# A nanobody against the acidic strands of HY844_02720

An aspartate sits on a strand of the target, its carboxylate and backbone both available for hydrogen bonding. Glutamates and small nonpolar side chains lie on nearby strands. This surface belongs to the nucleoid-associated protein HY844_02720 from Candidatus Berkelbacteria, and the binder is a nanobody (VHH).

Target sequence, possibly one domain of the protein: MAVPNFGQMKELYALQKKAKQLQKELKDMEIEAVSTGGEVTVVVSGEMKMVSVDINPEYLNTENKTKLENAIKDAVGQAMGRAQTESATRMQPLLKDMNLPGM

Starting nanobody: EVQLVESGGGLVQPGGSLRLSCAASGFSLSSYFQSWVRQAPGKGLEWIGRILYNGYALYNPSLKSLVTISRDNSKNTLYLQMNSLRAEDTATYYCAREIPVPDRKDYYEIVADYWGQGTTVTVSS

Modelled complex:
């Protein structure tokens, strides 16, 4: 089993730094999505953490309870899907740069 | 009848701060989204941020640390607080009312339907 030399340790540190920067970029990224009926807007982070749920006040009444429940699911699904896509797109260059054998 | 009127622009020193106001009439700010947009001389429009029904604000990532959008619904007034101003922040600043509209198939897009006339900020020594 090979012992890392000084150059390999420097390369590993650089990769760790790039990964940490990507994580910060994803944490700070905000993705906005509106339900297909326009009732609800959600914001999620690039790490798919809920940031905000915003309901159009026109629909904030008991007659629209089911509509709002479905709209929330719809808007969250859209936002999470977009967050997943953004995360994958930004991760791809990092994975290519890692050049890790057998991985 | 719908109007948005920006104010508070002027000359400011680099490193200074400034708060712009956008007075709305003919509609309630709490019933719509609003945004701030700026245009530097000779440049295109640059989106600053948007405030939602619930008061949550999203920002252009390149400006997020320098600006804050807020709203006083009792005064029907939108604000843009700007800090640590630089020469490149010299621009005409516009507020806009925004609504979600259908765009493609099952997606909604948020678009501006009314704009103010703008207020000019100059950052210079």
């Amino acid at each position: 089993m090979a012992v890392p030399n000084f150059g390999q340790m420097k390369e590993l540190y650089a990769l760790q730094k790039k990964a940490k920067q990507l994580q910060k970029e994803l944490k700070d990224m905000e993705i906005e999505a509106v339900s297909t009926g326009g009732e609800v807007t959600v914001v999620v982070s690039g790490e798919m953490k809920m940031v905000s749920v915003d309901i159009n006040p026109e629909y904030l009444n008991t007659e629209n309870k089911t509509k709002l429940e479905n709209a929330i699911k719809d808007a969250v699904g859209q936002a999470m899907g977009r967050a997943q896509t953004e995360s994958a797109t930004r991760m791809q260059p990092l994975l290519k740069d890692m050049n890790l054998p057998g991985m | 009848e719908v109007q948005l009127v920006e104010s508070g622009g002027g000359l400011v020193q680099p490193g200074g701060s400034l708060r712009l106001s956008c007075a709305a009439s003919g509609f309630s700010l709490s019933s719509y989204f609003q945004s701030w947009v700026r245009q530097a001389p000779g440049k295109g429009l640059e989106w600053i941020g948007r405030i939602l029904y619930n008061g949550y604000a999203l920002y252009n990532p390149s400006l997020k640390s320098l600006v804050t959008i807020s709203r006083d619904n009792s005064k029907n007034t939108l604000y843009l607080q700007m800090n640590s101003l630089r020469a490149e922040d010299t621009a005409t600043y516009y507020c806009a009312r925004e609504i979600p509209v259908p765009d493609r198939k099952d997606y909604y897009e948020i678009v501006a339907d009314y704009w103010g006339q703008g207020t000019t900020v100059t950052v210079s020594s």

Every structure here, like every gain or loss in binding, is a computed estimate rather than a measurement. Numbering runs sequentially along each chain and follows no antibody scheme. Each round mutates the parent, meaning the best design so far.

At the start, the binder's CDR2 loop gathers Leu52, Tyr53 and Asn54 around target Asp54. Binder Arg50, Tyr56 and Leu58 cover the area around target Glu30, Glu32 and Val43. In CDR1, Phe33 rests on target Thr41, while CDR3 lies over target Val34.

## The strand aspartate and the loops facing the target

Could Asn54Asp + Tyr107Phe give the binder a tighter hold on the target? No, the predicted hold is far looser. In the parent, Asn54 hydrogen-bonds to target Ser52, Asp54 and the backbone of Val53, while binder Tyr107 leans on target Gln78. The variant cannot be placed reliably and is dropped. Aspartate lacks the amide's hydrogen-bond donor and brings a negative charge toward target Asp54, a plausible cause, although the two mutations are not separated.

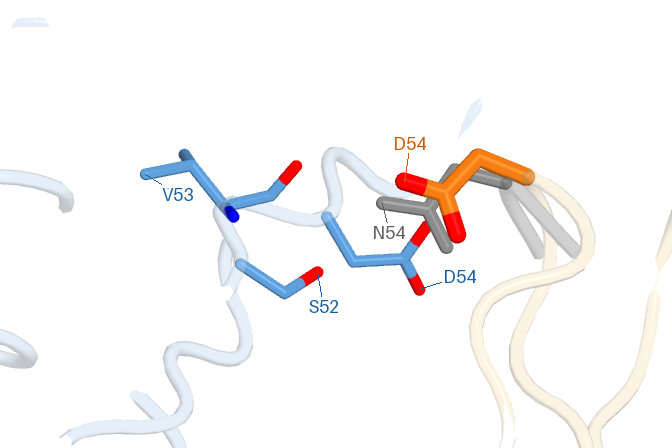
Asn54Asp is overlaid on the parent's pose, with the old side chain gray, the new one orange, and target Ser52, Val53 and Asp54 blue. Dashes in these pictures mark polar contacts in a single prediction; the discussion ignores those that don't recur across predictions.

Is Ala57Thr + Pro102Gly + Asp106Val + Glu109Asp likely to harm binding? No, it is predicted to help, and this variant becomes the parent. Gly102 grazes target Val34, Ser35 and Thr36, where proline had no lasting contact. Binder positions 57 and 106 lose faint contacts, and 109 stays clear of the target.

The larger changes lie elsewhere. Binder Arg104 gains a salt bridge to target Glu32 and a backbone hydrogen bond to target Arg82, and binder Leu58 reaches target Glu30. Meanwhile, binder Tyr108 stops resting on target Val34, Thr36 and Gly37. Glycine may let CDR3 settle differently, but no single mutation can take the credit.

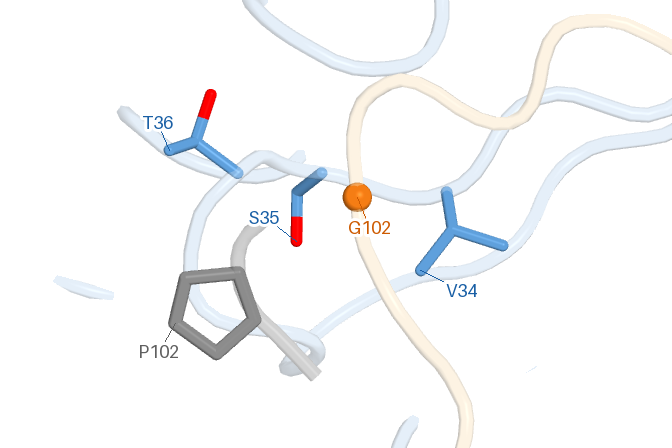
Pro102Gly is shown in superimposed binders beside target Val34, Ser35 and Thr36.

Could Tyr53Ile + Pro100Glu weaken the interaction? Yes, it is predicted to weaken it greatly, so the parent stays. Binder Tyr53 lies along target Asp54 through Pro57, with a backbone hydrogen bond to Asp54 and another hydrogen bond to Asn56. Binder Pro100 only brushes target Val34 and Gly38. No dependable pose emerges for the variant. Isoleucine may cover too little of this stretch, and glutamate adds negative charge near an acidic surface.

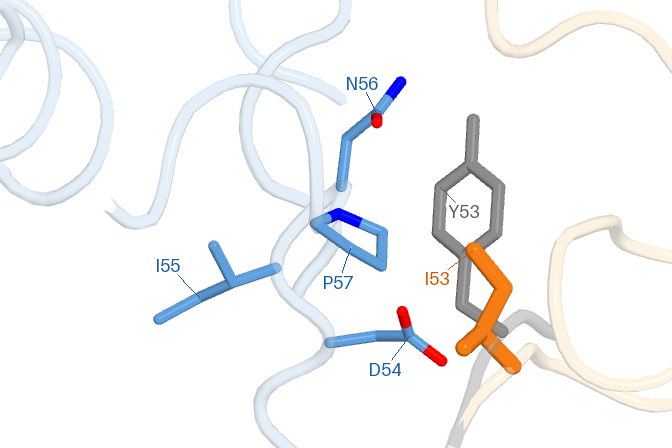
Tyr53Ile is shown with target Asp54, Ile55, Asn56 and Pro57.

How does Leu52Gln + Asn54Gly + Leu58Tyr + Gly102Thr alter the interaction? The modelled interaction is sharply diminished, and the variant is set aside. The parent's Leu52 rests against target Asp54, and its Leu58 against target Glu30, Glu32 and Val43. These become a polar and a bulkier residue, while glycine removes the hydrogen-bonding amide of binder Asn54. Any of these changes could matter, but the new placement is too uncertain to say which.

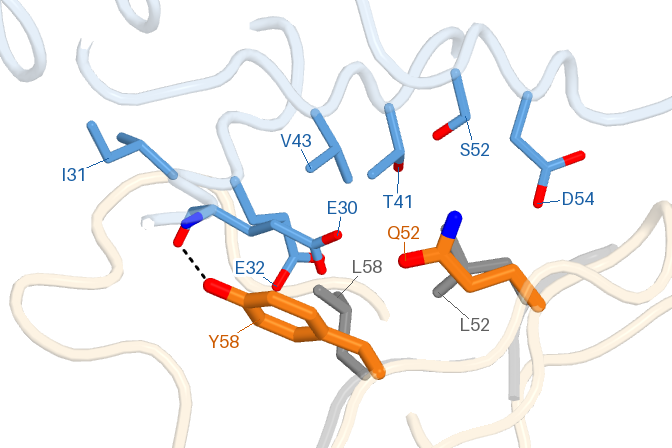
Leu58Tyr and Leu52Gln are shown near target Glu30, Glu32, Val43 and Asp54.

Does the Tyr53Leu + Asp103Gln variant lose affinity? Yes, predicted affinity falls, and the parent is kept. Leu53 retains the backbone hydrogen bond to target Asp54 and still touches Asp54 and Asn56. However, it loses tyrosine's hydrogen bond to target Asn56 and its reach to Ile55 and Pro57. Binder Gln103 meets target Gln78, a contact aspartate lacked. The net loss suggests that tyrosine's long, polar-tipped ring does work that leucine cannot.

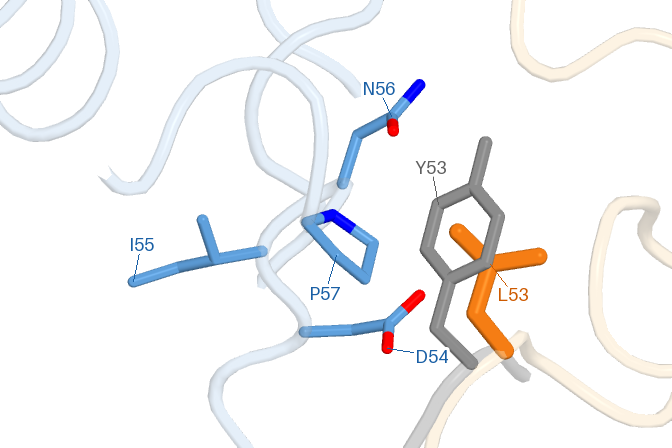
Tyr53Leu is shown along the target stretch from Asp54 to Pro57.

## CDR2 across the strands

Would Arg50Asn + Asn54Leu + Tyr56Ser + Gly102Thr disrupt binding? Yes, predicted binding is severely disrupted, and nothing is carried forward. In the parent, Arg50 forms a salt bridge with target Glu32. Binder Tyr56 hydrogen-bonds to target Glu30 and covers Val43, Val51 and Ser52. The variant finds no convincing fit, perhaps because it gives up a positive charge, an amide and an aromatic ring at once.

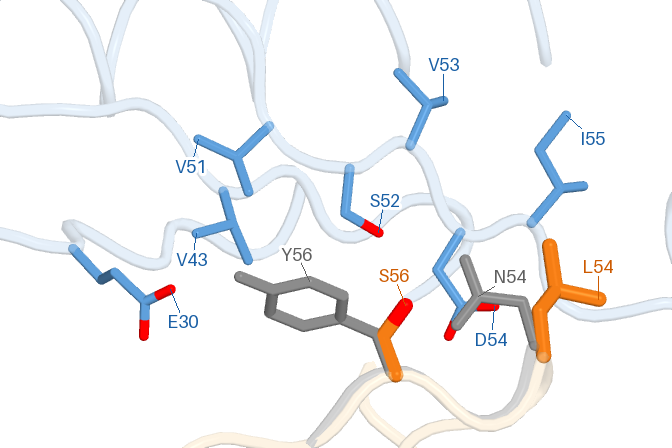
Asn54Leu and Tyr56Ser are overlaid on the parent's pose near target Glu30, Val43, Ser52 and Asp54.

Could Tyr53Leu + Asn54His + Leu58Phe + Val101Met tighten the binder's hold? No, the computed hold is much looser, so the parent remains. Binder Val101 only skims target Val34, whereas the other three positions make close contacts. The variant's own contacts cannot be trusted. Histidine may be too bulky to reproduce asparagine's bonds to the target strand, and Tyr53Leu has already appeared in a predicted loss.

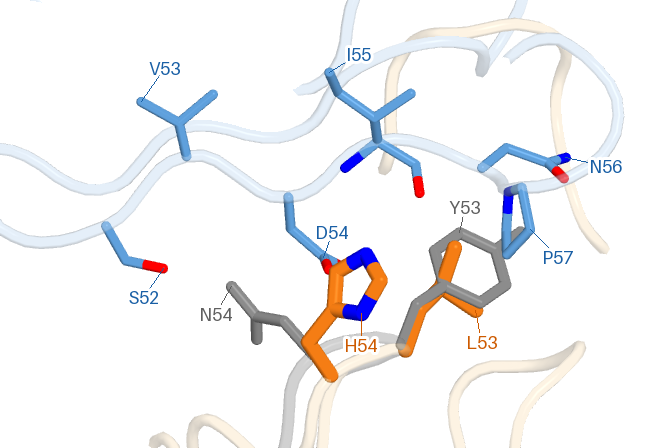
Tyr53Leu and Asn54His are overlaid on the parent's pose along target Ser52 to Pro57.

Is Tyr53Trp + Tyr56Asn likely to be harmful? Yes, the predicted harm is large, and the pair is discarded. The parent's two tyrosines cover target Asp54 to Pro57 and the Val43 and Val51 patch, and without them no clear binding mode appears. Tryptophan keeps an aromatic surface but changes its shape, while asparagine is probably too short and polar to cover the valines.

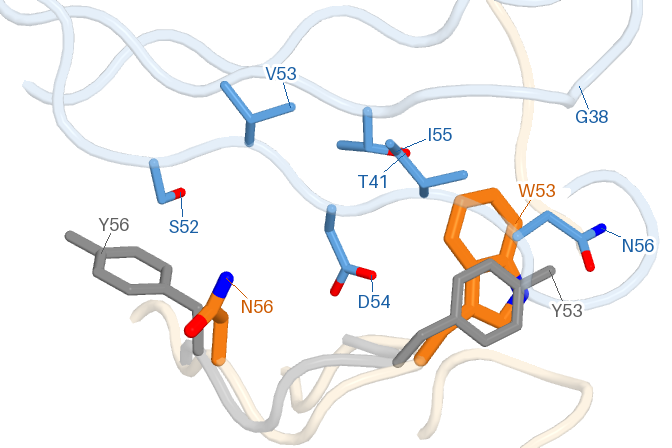
Tyr53Trp and Tyr56Asn are shown with target Thr41, Ser52, Asp54 and Asn56.

Could Tyr53Glu + Tyr56Phe + Leu58Asn + Gly102Met weaken the interaction? Yes, a much weaker interaction is expected, and the parent stands. With no reliable pose, the explanation rests on chemistry. Glutamate would bring a like charge toward target Asp54, and phenylalanine lacks the hydroxyl to bond with target Glu30. Asparagine also gives up leucine's nonpolar surface beside target Val43.

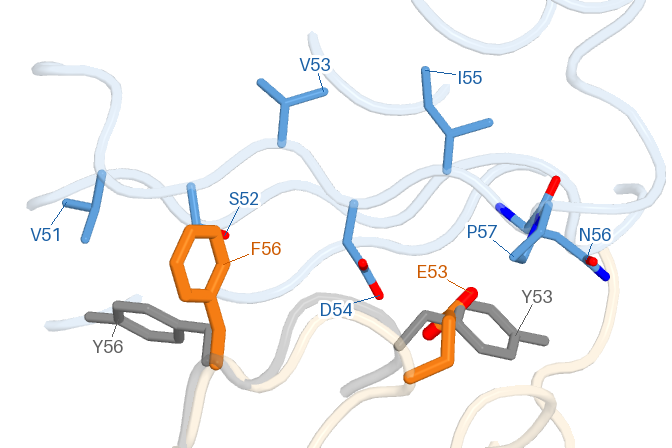
Tyr53Glu and Tyr56Phe are overlaid on the parent's pose along target Val51 to Pro57.

What does Tyr56Leu + Pro100Asp do to the interaction? It greatly diminishes the predicted interaction and is not kept. Leucine could suit target Val43 and Val51, but it cannot replace tyrosine's hydrogen bond to target Glu30. The variant's position is unresolved, and the acid replacing binder Pro100, near target Val34, may share the blame.

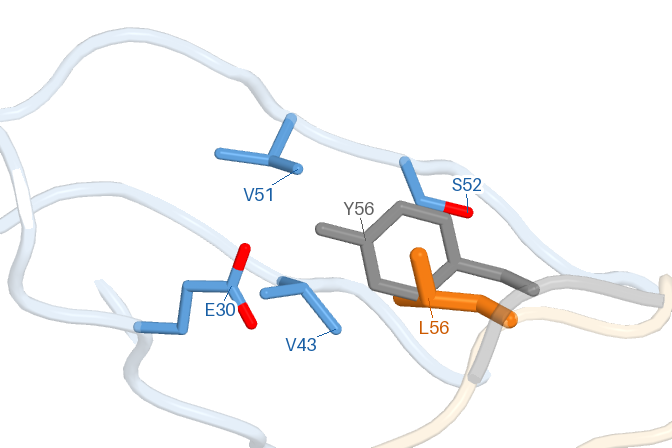
Tyr56Leu is shown with target Glu30, Val43, Val51 and Ser52.

Does the Arg50Asn + Leu52Lys + Tyr56Asn + Leu58Thr variant lose affinity? Yes, computed affinity drops steeply, leaving the parent in place. Lysine might seem a good partner for target Asp54, yet no credible complex results. Losing the arginine that pairs with target Glu32, along with the tyrosine and leucine over target Val43, probably outweighs any new attraction.

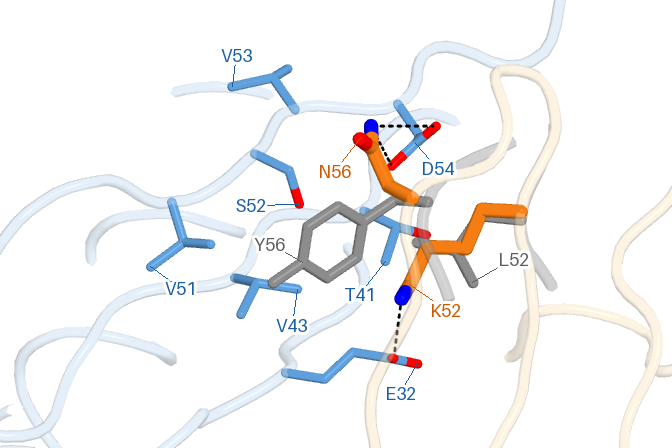
Tyr56Asn and Leu52Lys are shown near target Glu32, Val43, Val51 and Asp54.

## Around target Thr41, Val43 and Glu32

Would Phe33Met + Asp103Gly disrupt binding? No, it enhances predicted binding, and the variant becomes the parent. Met33 rests on target Thr41 as phenylalanine did. Gly103 lightly touches target Val34, whereas aspartate had no stable contact. These small differences do not explain the gain. A more adaptable side chain at 33, or a more flexible and less acidic CDR3, might contribute.

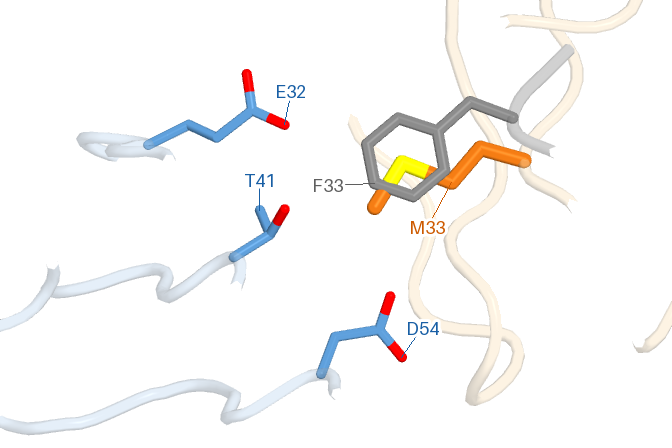
Phe33Met is shown with target Glu32, Thr41 and Asp54.

Could Tyr53Met + Tyr56Leu give a tighter hold? No, the modelled hold is far looser, and the parent is retained. Both replacements are hydrophobic, but neither offers a ring or a hydroxyl. The variant has no well-defined pose, consistent with a need for the tyrosines' broad surfaces or their hydrogen bonds to target Asn56 and Glu30.

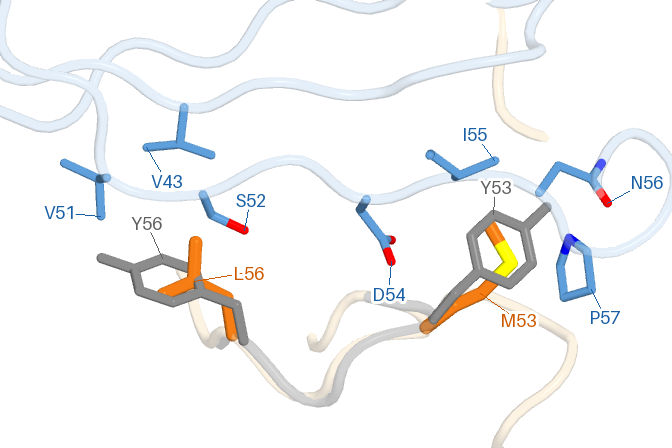
Tyr53Met and Tyr56Leu are shown near target Val43, Val51, Asp54 and Asn56.

Is Met33Phe + Val101Pro + Lys105Gly + Val106Asp likely to hurt binding? Yes, the predicted cost is large, so the set is dropped. Phe33 still meets target Thr41, and Pro101 still grazes target Val34. Gly105 newly brushes target Arg82, and binder position 106 remains out of contact. Binder Tyr53 loses its contact with target Ile55, while binder Pro100 settles against target Val34. Such modest shifts leave the size of the loss unexplained, though CDR3 does become more negative and may change shape.

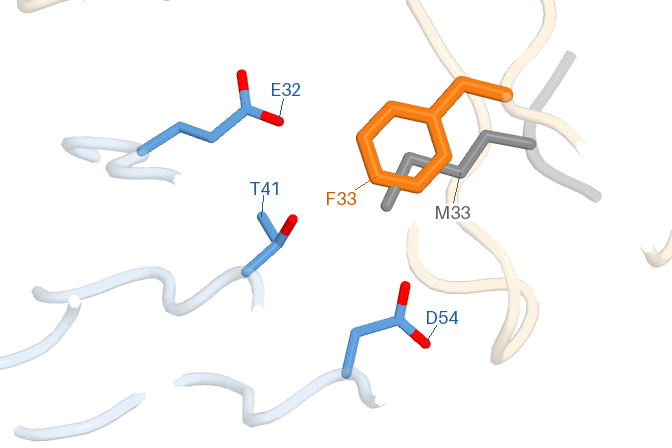
Met33Phe is shown beside target Glu32, Thr41 and Asp54.

Could Leu52His + Val106Asp weaken the interaction? That is unlikely: it is predicted to strengthen it, and this variant becomes the parent. Binder Leu52 lies against target Thr41 and Asp54. Histidine keeps the Asp54 contact and both touches and hydrogen-bonds to target Glu32, although binder Leu58 slips off target Val43. Position 106 makes no lasting contact as either residue. Histidine's ability to donate a hydrogen bond between acidic neighbours is the likelier explanation, but it is not tested alone.

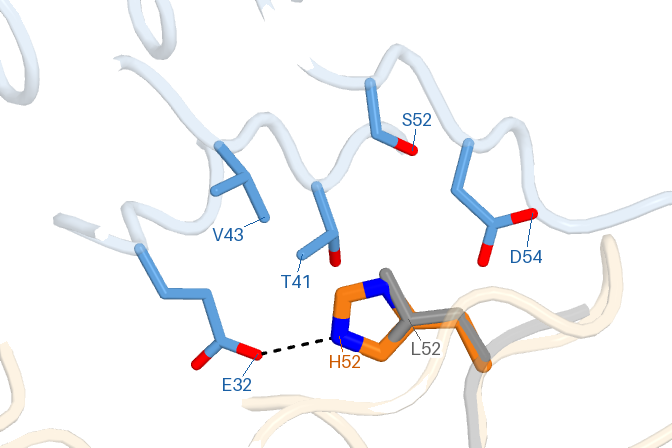
Leu52His is shown with target Glu32, Thr41, Val43, Ser52 and Asp54.

How does His52Leu + Gly102Pro alter the interaction? The computed interaction is greatly diminished, and the parent stays. Leu52 still touches target Asp54 but loses the hydrogen bond to Glu32, and Pro102 loses glycine's light contact with target Val34 to Thr36. Salt bridges from binder Arg104 to target Glu32 and from binder Lys64 to target Glu30 disappear, as does the contact of binder Met33 with target Thr41. Binder Leu58 and Ile110 regain contact with target Val43 and Val34 respectively, apparently without compensating. The Arg104 bridge arrives with Gly102 and leaves with it, suggesting a link, though other mutations accompany both changes.

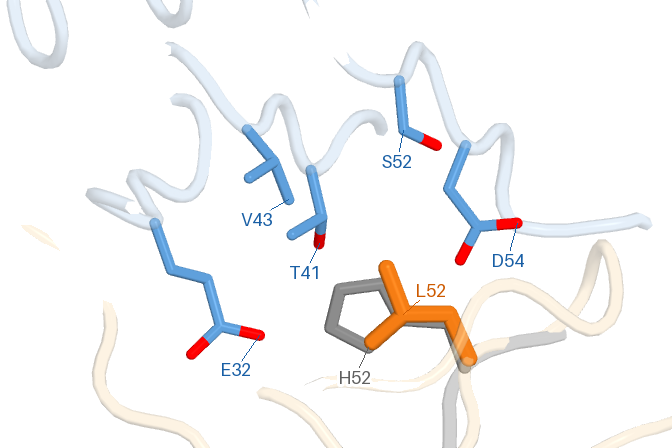
His52Leu is shown among target Glu32, Thr41, Val43, Ser52 and Asp54.

## The whole interface

The best design comes from the Leu52His + Val106Asp round. Relative to the start, it carries Phe33Met + Leu52His + Ala57Thr + Pro102Gly + Asp103Gly + Glu109Asp, with position 106 back at aspartate. Its predicted binding is far better than the starting design's, with moderate confidence in the modelled interface.

Final nanobody: EVQLVESGGGLVQPGGSLRLSCAASGFSLSSYMQSWVRQAPGKGLEWIGRIHYNGYTLYNPSLKSLVTISRDNSKNTLYLQMNSLRAEDTATYYCAREIPVGGRKDYYDIVADYWGQGTTVTVSS

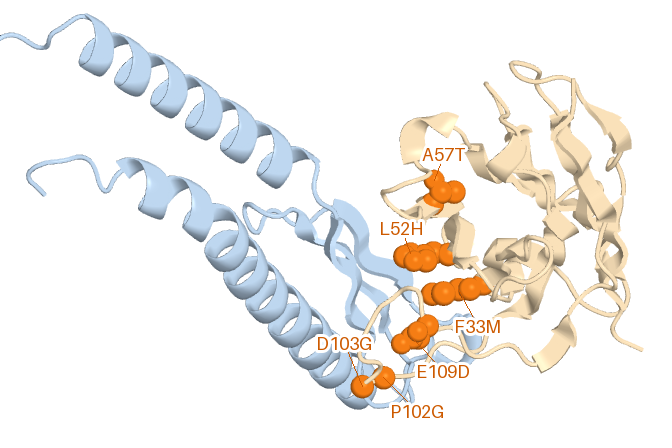
The final complex shows the target in pale blue and the binder in pale orange, with side chains that differ from the start as orange spheres.

The predictions favor an interface carried by CDR2. Binder Asn54 supplies a compact amide to target Ser52, Val53 and Asp54. Binder Tyr53 and Tyr56 combine broad rings with hydrogen bonds to target Asn56 and Glu30, and binder Leu58 adds nonpolar bulk against the target's glutamates. Every variant that replaces one of these four fares worse, though always alongside other mutations.

Around the acids, the predictions favor donors and positive charges: binder Arg50, His52 and Arg104 at target Glu32, and the binder's framework Lys64 at target Glu30. More tentatively, they favor methionine at binder position 33 against target Thr41, and flexible glycines at binder positions 102 and 103. They argue against placing acids at binder positions 53, 54 or 100, stiffening CDR3 with proline at 101 or 102, and trading CDR2's hydrogen-bonding side chains for purely hydrophobic ones.